# Tuning a minibinder against an F420-dependent oxidoreductase

The target, an actinomycete PPOX-class oxidoreductase of the TIGR03618 family: MSVEFTAAVASILDAPEFATLATLQPDGQPQLSVVWLARDGDDLLMSTVKGRQKHRNLGRDPRATVLVYPKANPYSYVEVRGTVTMTEEGGRELIDRLNLQYTGGDRYTMDDGSDNVRVVIRLTPSKVIAL

The starting 85-residue minibinder: DEEEELEELAASSGTEVVYVDDDIPNFSAEDMVAIVRQANEIIQRFVDGVRGFLVVYDGKIYNMYIDDDENVDLLSEDSFFVLRN

A model of the two together, with the target as the first chain:
């Protein structure tokens, strides 16, 4: 069952704040990484590269937690817990969209010269915690 | 397996690793402080007593510490190569 974002939570998630993503290692330990976020209604979109540890972790165990701690109000945060689906379809489009949102540039160039395959991570929330 | 070695070192010293993949351009010191606060909030769901964070960015490891008031300090920085040896 998905959870809807309130306007206040959506505002925080739509800001170009870096987020921390937690995925689960095979032994149940968290792996923490920094991500850019985009919203698609009540889902969160993030980008990864095929074969990275977070990609492997989410393929095995789709549970994830994302946390944003707004710089402007360090006593407030949004934590989103949910499950992930992943697809390569639209991966280039997503990383370009994220690049525009966070840097203002229209094309993400840090993959240039690599054989990276971009993967769309779609997190469907099951719980939202906001303070 | 550099990630496994770093994570074992972190576990032996009661620290946690946060990866800032080279996907993220222009990751500033202010961003790093913010990320340590976020990581600290998440990690409390899994492990008690973690106050040290190894932030991995641009081939370097930033040894960060956060106190009970969420003040964040940079204790040291090292290259990945130095830590592997």
């Amino acid at each position: 069952m998905s959870v809807e974002f309130t306007a206040a939570v959506a505002s925080i998630l739509d800001a170009p704040e870096f987020a921390t993503l937690a995925t689960l290692q095979p032994d149940g330990q968290p792996q923490l990484s920094v991500v850019w976020l985009a919203r698609d209604g009540d889902d969160l979109l993030m980008s990864t590269v095929k074969g990275r540890q977070k990609h492997r972790n989410l393929g095995r165990d789709p549970r994830a937690t994302v946390l944003v701690y707004p710089k402007a109000n360090p006593y407030s945060y949004v934590e989103v817990r949910g499950t992930v689906t992943m697809t390569e379809e639209g991966g280039r489009e997503l990383i370009d969209r994220l690049n525009l949102q966070y840097t203002g540039g229209d094309r993400y160039t840090m993959d240039d010269g690599s054989d990276n395959v971009r993967v769309v991570i779609r997190l469907t929330p099951s719980k939202v915690i906001a303070l | 397996d550099e990630e496994e070695e770093l994570e074992e070192l972190a576990a032996s010293s009661g620290t946690e690793v946060v990866y800032v993949d080279d996907d993220i351009p222009n990751f500033s010191a202010e961003d790093m402080v913010a990320i340590v606060r976020q990581a600290n909030e998440i990690i409390q769901r899994f492990v008690d007593g973690v106050r040290g964070f190894l932030v991995v960015y641009d081939g370097k490891i930033y040894n960060m510490y956060i106190d009970d008031d969420e003040n964040v300090d940079l204790l040291s920085e090292d290259s990945f190569f130095v830590l592997r040896n």

The site is mostly β-sheet, including target T20, L32, V34 and L67, bordered by aromatic loop residues such as F18, W36 and Y69. The binder pairs strand 1 with this sheet, follows it with an acidic loop, and lays helix 2 across the surface.

Every structure and effect here is predicted, and none comes from a binding measurement. Each mutant is compared with the parent, the best design up to that point. Residues belong to the binder unless marked as the target's.

## Helix 2 and its neighbors

What happens with E7K in helix 1 and F46L in helix 2? The mutant is predicted to bind far worse. K7 gives up the glutamate's hydrogen bond to target Q25. F46 rests on both target L24 and P30, whereas the smaller leucine reaches only P30. Either loss could matter.

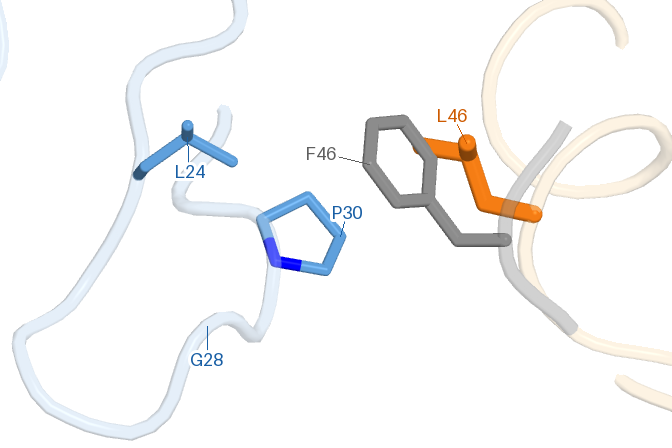
F46L beside target L24, G28 and P30, with the old side chain in gray, the new one in orange and target residues in blue. Dashes in these pictures mark polar contacts in a single prediction; the text goes by what most predictions agree on, which may be fewer bonds.

How does the binder take two charge reversals, D31R and E70K? The modelled interaction gets much weaker. Position 31 still lies against target F18, but its salt bridge to target K71 becomes a meeting of positive charges, probably an unfavorable one. In strand 4, K70 loses the hydrogen bond to target Y69.

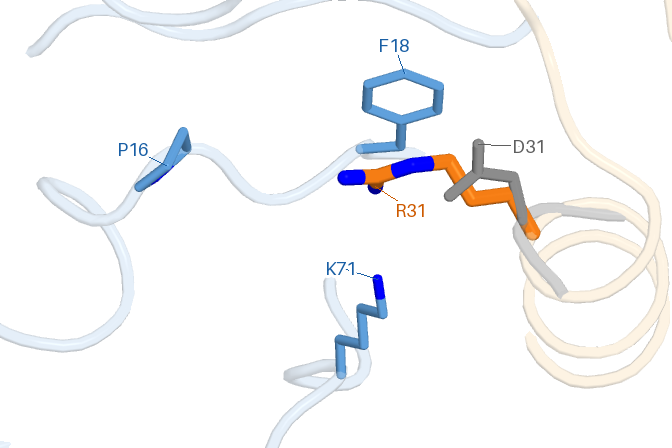
D31R with target P16, F18 and K71.

Suppose three polar residues turn hydrophobic, through D22I, Q38L and E70W? This ranks far worse, and no reliable complex emerges. In the parent, D22 pairs with target R52 and E70 bonds to target Y69. Q38 hydrogen-bonds to target T20 and the backbone of target F18, L67 and Y69. Leucine's side chain cannot make such bonds, though the blame may be shared.

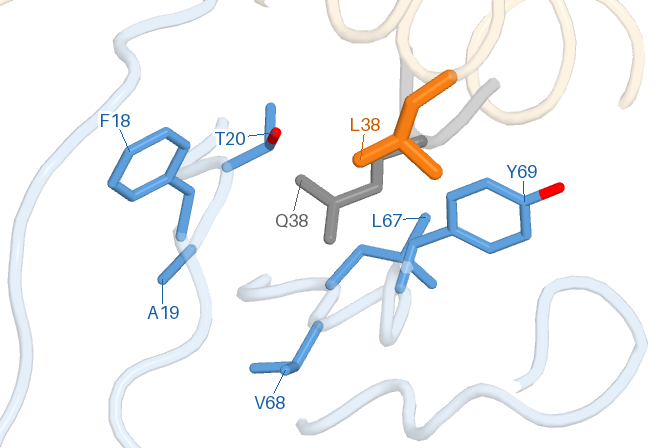
Q38L among target F18, T20, L67 and Y69.

What about V18I, F46L and E70L together? They are expected to reduce affinity. In strand 1, I18 sits on target L32 just as valine does, while L70 loses the bond to target Y69. L46 again misses target L24, which suggests that this patch needs the reach of the ring.

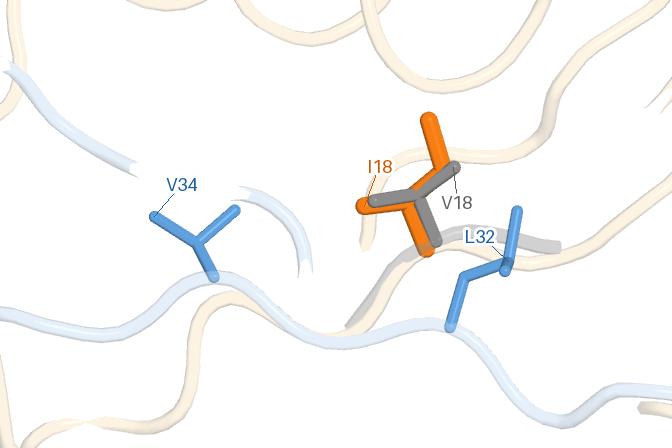
V18I near target L32 and V34.

Where do F27W, Q38L and F46R lead? The mutant underperforms badly in silico and cannot be placed with confidence. It enlarges a loop ring that lies on target F18 and V34, removes the amide at 38, and brings charge to the nonpolar patch at target L24 and P30. Any of these could be responsible.

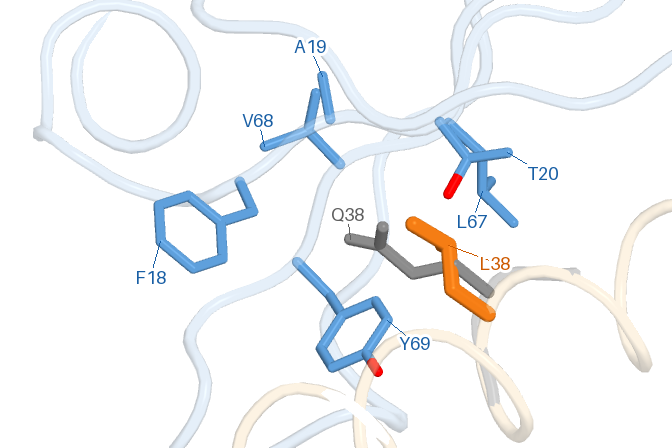
Q38L with target F18, A19, T20 and L67 to Y69.

## The paired strand, loop and central helix

What follows from Y19W, D21N and E70L? The mutant is predicted to bind better, and it becomes the parent. W19 keeps the backbone pairing with target L32 and V34 and still covers target Q31 and S33, now with a broader ring. N21 gives up salt bridges to target R52 and K54, and L70 only grazes target Y69. The neighboring D22 also lets go of target R52.

The contacts do not explain the gain. Tryptophan may cover the strand better, or a less acidic loop may pay less to shed its water, but neither substitution is tested alone.

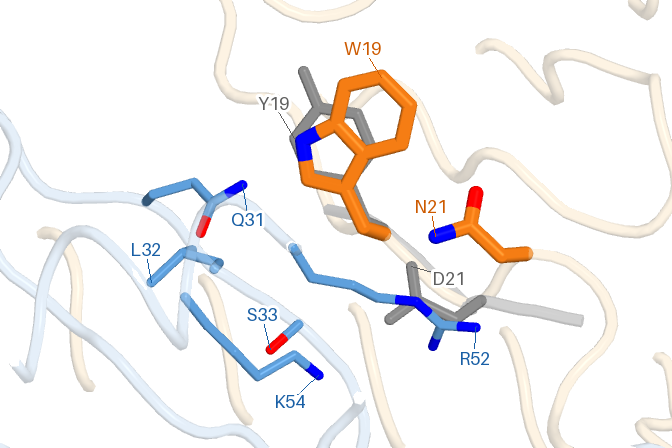
Y19W and D21N with target Q31, L32, S33, R52 and K54.

Do D23P and E41R change the picture? The ranking is about the same, so the parent stays. Proline exchanges salt bridges to target R52 and R118, and a bond to the backbone of target Y108, for packing on target M110. N21 and D22 re-engage target R52, perhaps compensating. R41 loses the hydrogen bond to target Y77 but still lies along it and target L67.

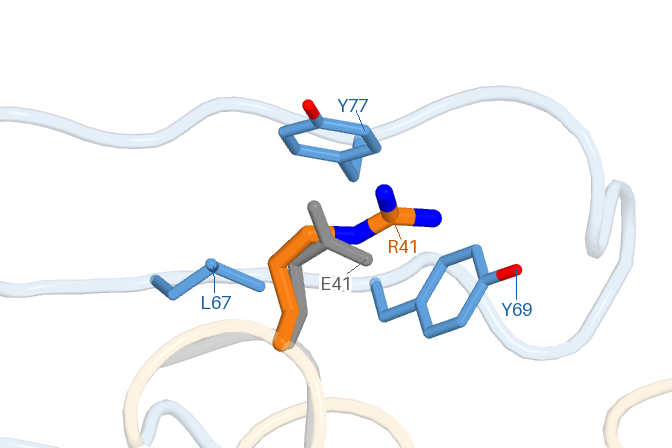
E41R beside target L67, Y69 and Y77.

How do P25Q and Q38M fare? They rank far worse, with no trustworthy binding pose. P25 stiffens the loop and rests on target W36, a role that flexible glutamine may not fill. Methionine roughly matches glutamine's shape but lacks its amide, so filling the space at 38 may not be enough.

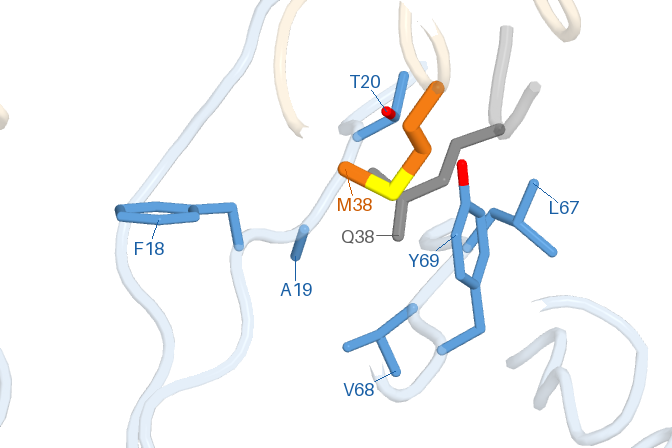
Q38M among target F18, T20, L67 and Y69.

What do V17I, I42E and L70R do? The modelled interaction gets weaker. Position 17 only brushes target L32 before and after, and R70 finds no lasting partner. I42 nestles against target T20, A22 and L67, while glutamate shifts from A22 toward target L32. Placing a carboxylate on this largely nonpolar surface is the likeliest cost.

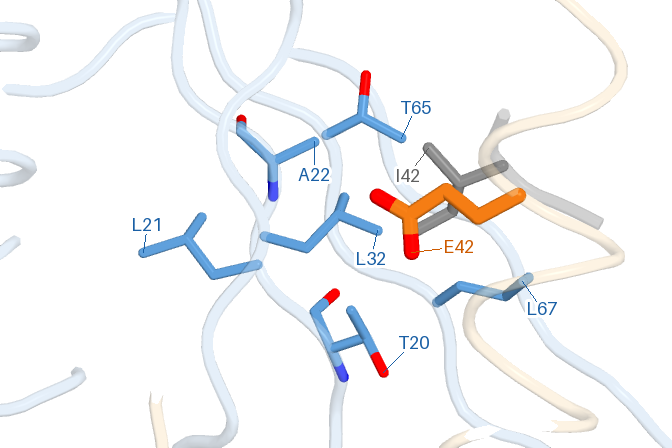
I42E with target T20, A22, L32 and L67.

And if D23I, E30M and D31M replace three acids? The mutant is predicted to bind much worse, and its position on the target is uncertain. Gone are the charges that pair D23 with target R52 and R118, and D31 with target K71, the residue E30 also leans on. Since D23P is tolerated in another mutant, losing D23 alone is an incomplete explanation. The combined loss may be too much.

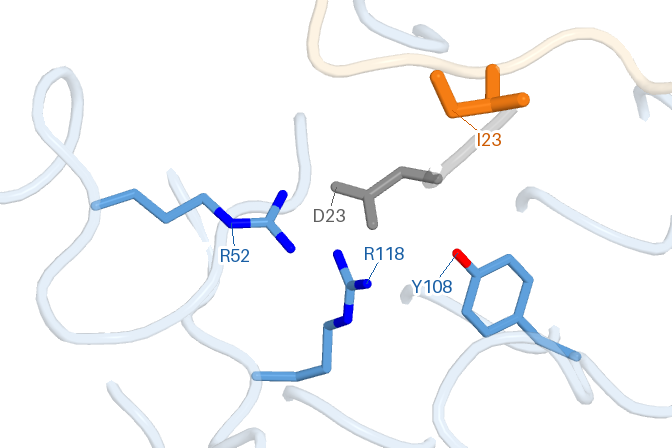
D23I overlaid on the parent's pose, with target R52, Y108 and R118.

Consider W19Y, Q38K and E41R: what would you expect? This mutant ranks far worse and yields no dependable complex. Tyrosine at 19 and arginine at 41 each appear in designs that dock, so suspicion falls on K38. Lysine can donate hydrogen bonds but cannot accept them as glutamine does, and it brings charge into a snug site.

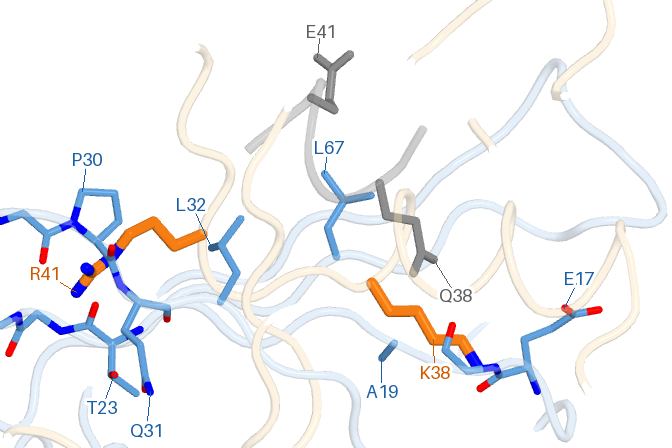
Q38K and E41R overlaid on the parent's pose, with target residues including F18, A19 and L67.

What comes of D22H, E41Q and R45Y? A large drop in affinity is expected, and the pose is unresolved. D22 only skims target M110 in the parent, and glutamine could in principle keep E41's bond to target Y77. Tyrosine cannot reproduce R45's salt bridge to target E79, a plausible but unproven cause.

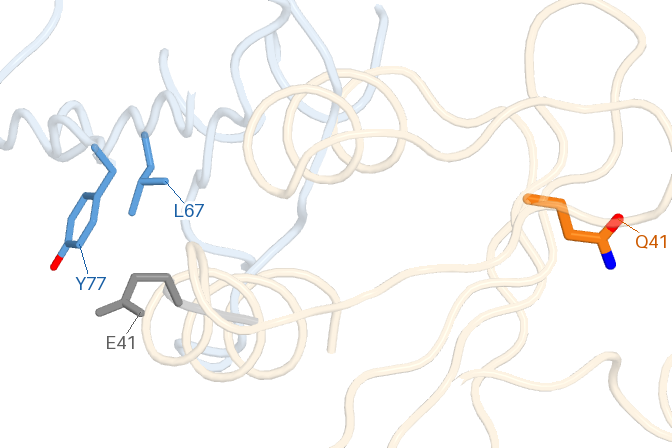
E41Q overlaid on the parent's pose, beside target L67 and Y77.

Does adding negative charge through R37E and L70D matter? Predicted binding is essentially unchanged, and neither substitution is kept. E37 lies against target Y69 as arginine does, suggesting that the hydrocarbon stem matters more here than the charge. D70 has no regular target contact, and leucine has little to lose.

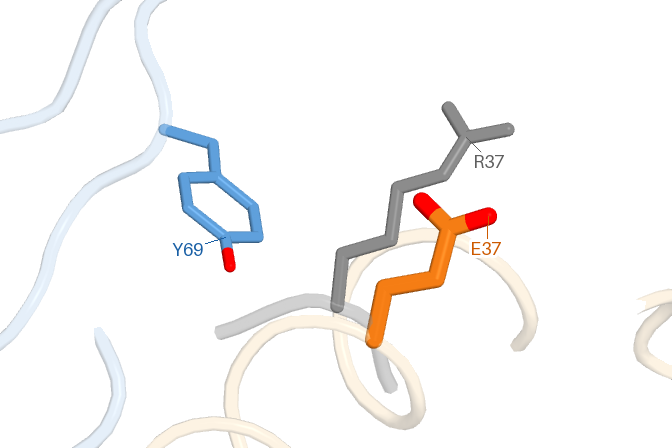
R37E next to target Y69.

What is the effect of D22R, A39H and R45M? The mutant underperforms by a wide margin in silico, without a credible docking position. Methionine removes the bridge to target E79. Histidine may crowd target T20 and L32, which A39 just reaches, and R22 adds positive charge to a loop facing target arginines. Both mutants that alter R45 also alter D22, so their roles cannot be separated.

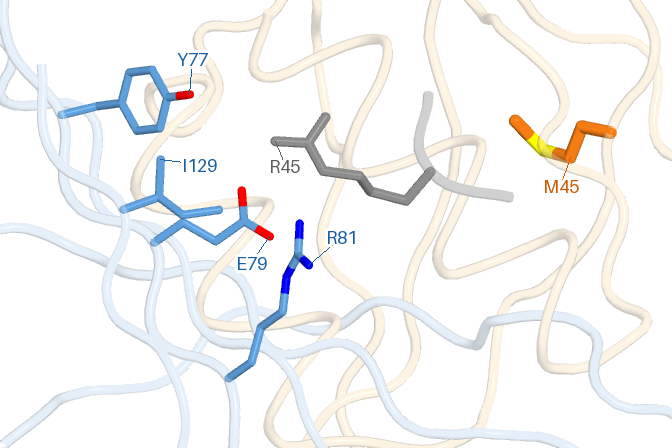
R45M overlaid on the parent's pose, with target Y77, E79, R81 and I129.

What if neighbors in helix 2 grow and shrink, with A34R and I35A? The modelled interaction gets stronger, and this mutant is the new parent. A34 hardly reaches target Y69 and K71. Arginine extends along target K71, hydrogen-bonds to the backbone of target Y69 and forms a salt bridge with target E17.

Meanwhile, A35 gives up most of isoleucine's contact with target V34, and D31 loses its bridge to target K71. The new arginine contacts probably outweigh these losses, although the smaller neighbor may also help.

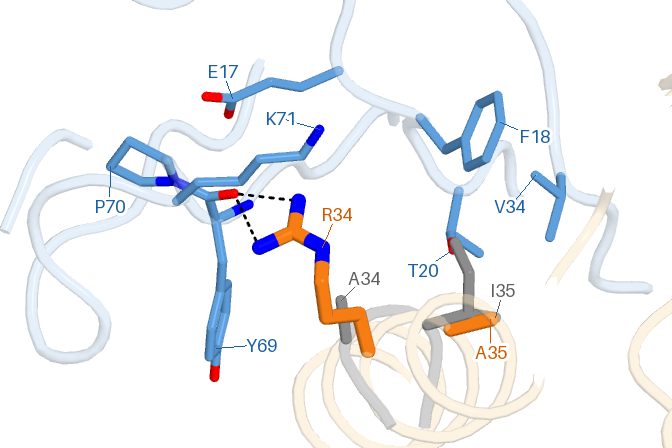
A34R and I35A with target E17, F18, V34, Y69 and K71.

## Helix 1 and the face of helix 2

How do E4D and E7F play out in helix 1? They are predicted to bind worse than the parent. The shorter D4 no longer bridges to target R56, and D1 loses its own bridge to that arginine. F7 merely skirts target Q25, Q29 and P30, so the ring apparently finds no pocket to repay its hydrophobicity.

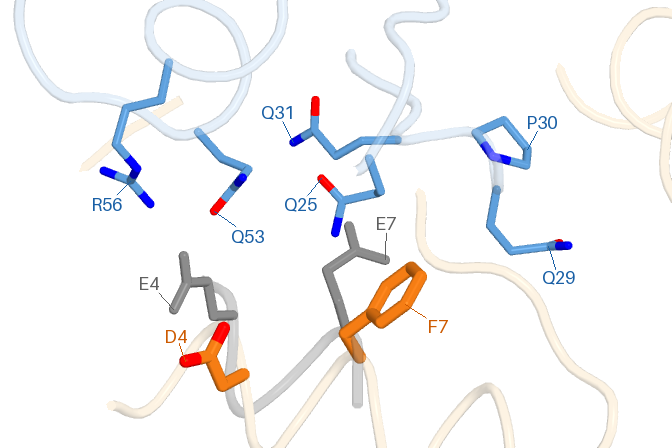
E7F and E4D with target Q25, Q29, P30, Q31, Q53 and R56.

What about D1S and E4L? The mutant ranks level with the parent, which is retained. Both bridges to target R56 disappear, but S1 hydrogen-bonds to target Q53, and E7 to target Q25 and Q31, while L4 makes only glancing contact. The bridges seem replaceable, so the previous mutant may suffer partly because F7 cannot supply such bonds.

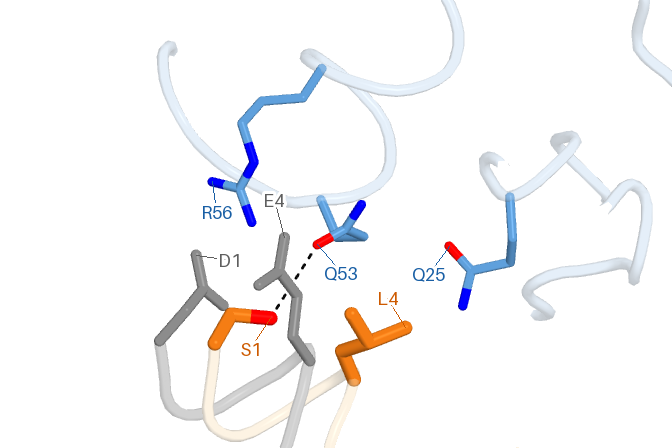
D1S and E4L near target Q25, Q53 and R56.

How does Q38I fare alongside E41R? The pair is expected to reduce affinity sharply, leaving no well-defined pose. R41 replaces a glutamate that here bonds to target Y69 and Y77, but this substitution is tolerated in an earlier mutant. The stronger suspect is isoleucine, whose branched hydrocarbon offers nothing to target T20 or the nearby backbone polar groups.

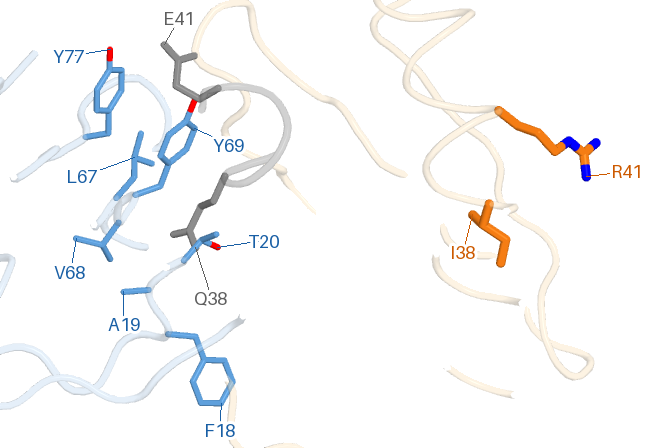
Q38I and E41R overlaid on the parent's pose, with target F18, T20, L67, Y69 and Y77.

What do E41L, I43V and F46L bring? The mutant ranks far worse and has no convincing placement. Leucine at 41 cannot hydrogen-bond to the target tyrosines, and the other substitutions shrink side chains that rest on target P30 and, for F46, target L24. Thinning this end of the helix plausibly loosens its hold.

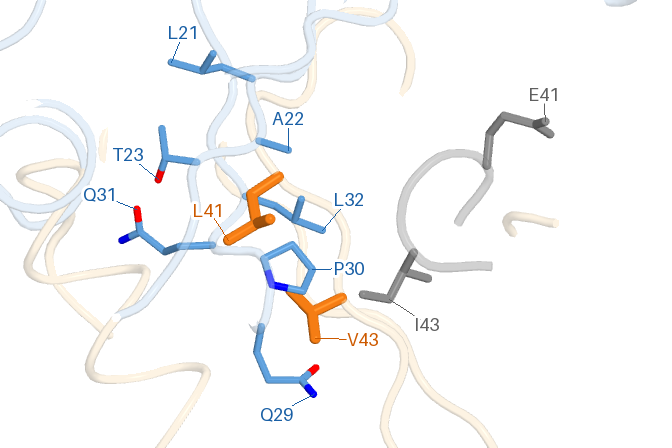
E41L and I43V overlaid on the parent's pose, with target residues including A22, P30 and L32.

## What the target asks of a binder

The best design carries Y19W, D21N, A34R, I35A and E70L. It ranks far better than the start, with a confidently predicted interface.

Its sequence: DEEEELEELAASSGTEVVWVNDDIPNFSAEDMVRAVRQANEIIQRFVDGVRGFLVVYDGKIYNMYIDDDLNVDLLSEDSFFVLRN

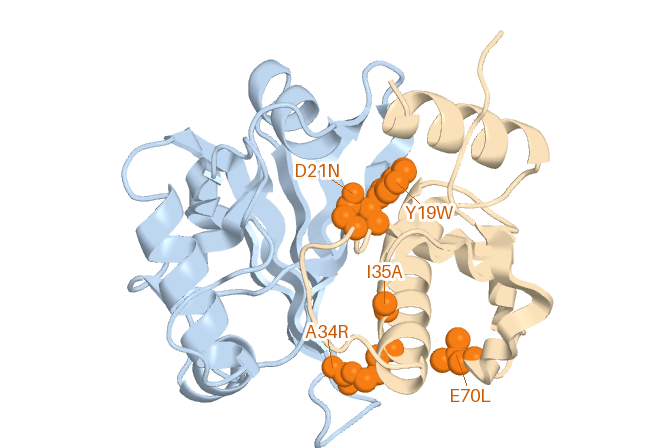
The final complex, with the target in pale blue, the binder in pale orange and side chains that differ from the start as orange spheres.

The predictions favor a strand paired with target L32 and V34, carrying an aromatic at 19, followed by a loop whose I24, P25 and F27 cover target F18, V34 and W36. On helix 2, they favor glutamine at 38 to bond with target T20 and the nearby backbone. Every mutant replacing it loses its pose, though each also carries other substitutions.

Around that glutamine, the models prefer a long cation at 34 to reach target E17, hydrophobic residues at 42 and 43, and phenylalanine at 46 to span target L24 and P30. Arginine at 45, opposite target E79, is worth keeping on weaker evidence. Positions 1, 4, 37 and 70 look more forgiving.

The predictions argue against nonpolar or charged replacements at 38, an acid at 42, a smaller residue at 46 and a positive charge at 31 beside target K71. Several peripheral salt bridges can be traded away, so they appear to matter less than well-matched packing and hydrogen bonds at the center of the site.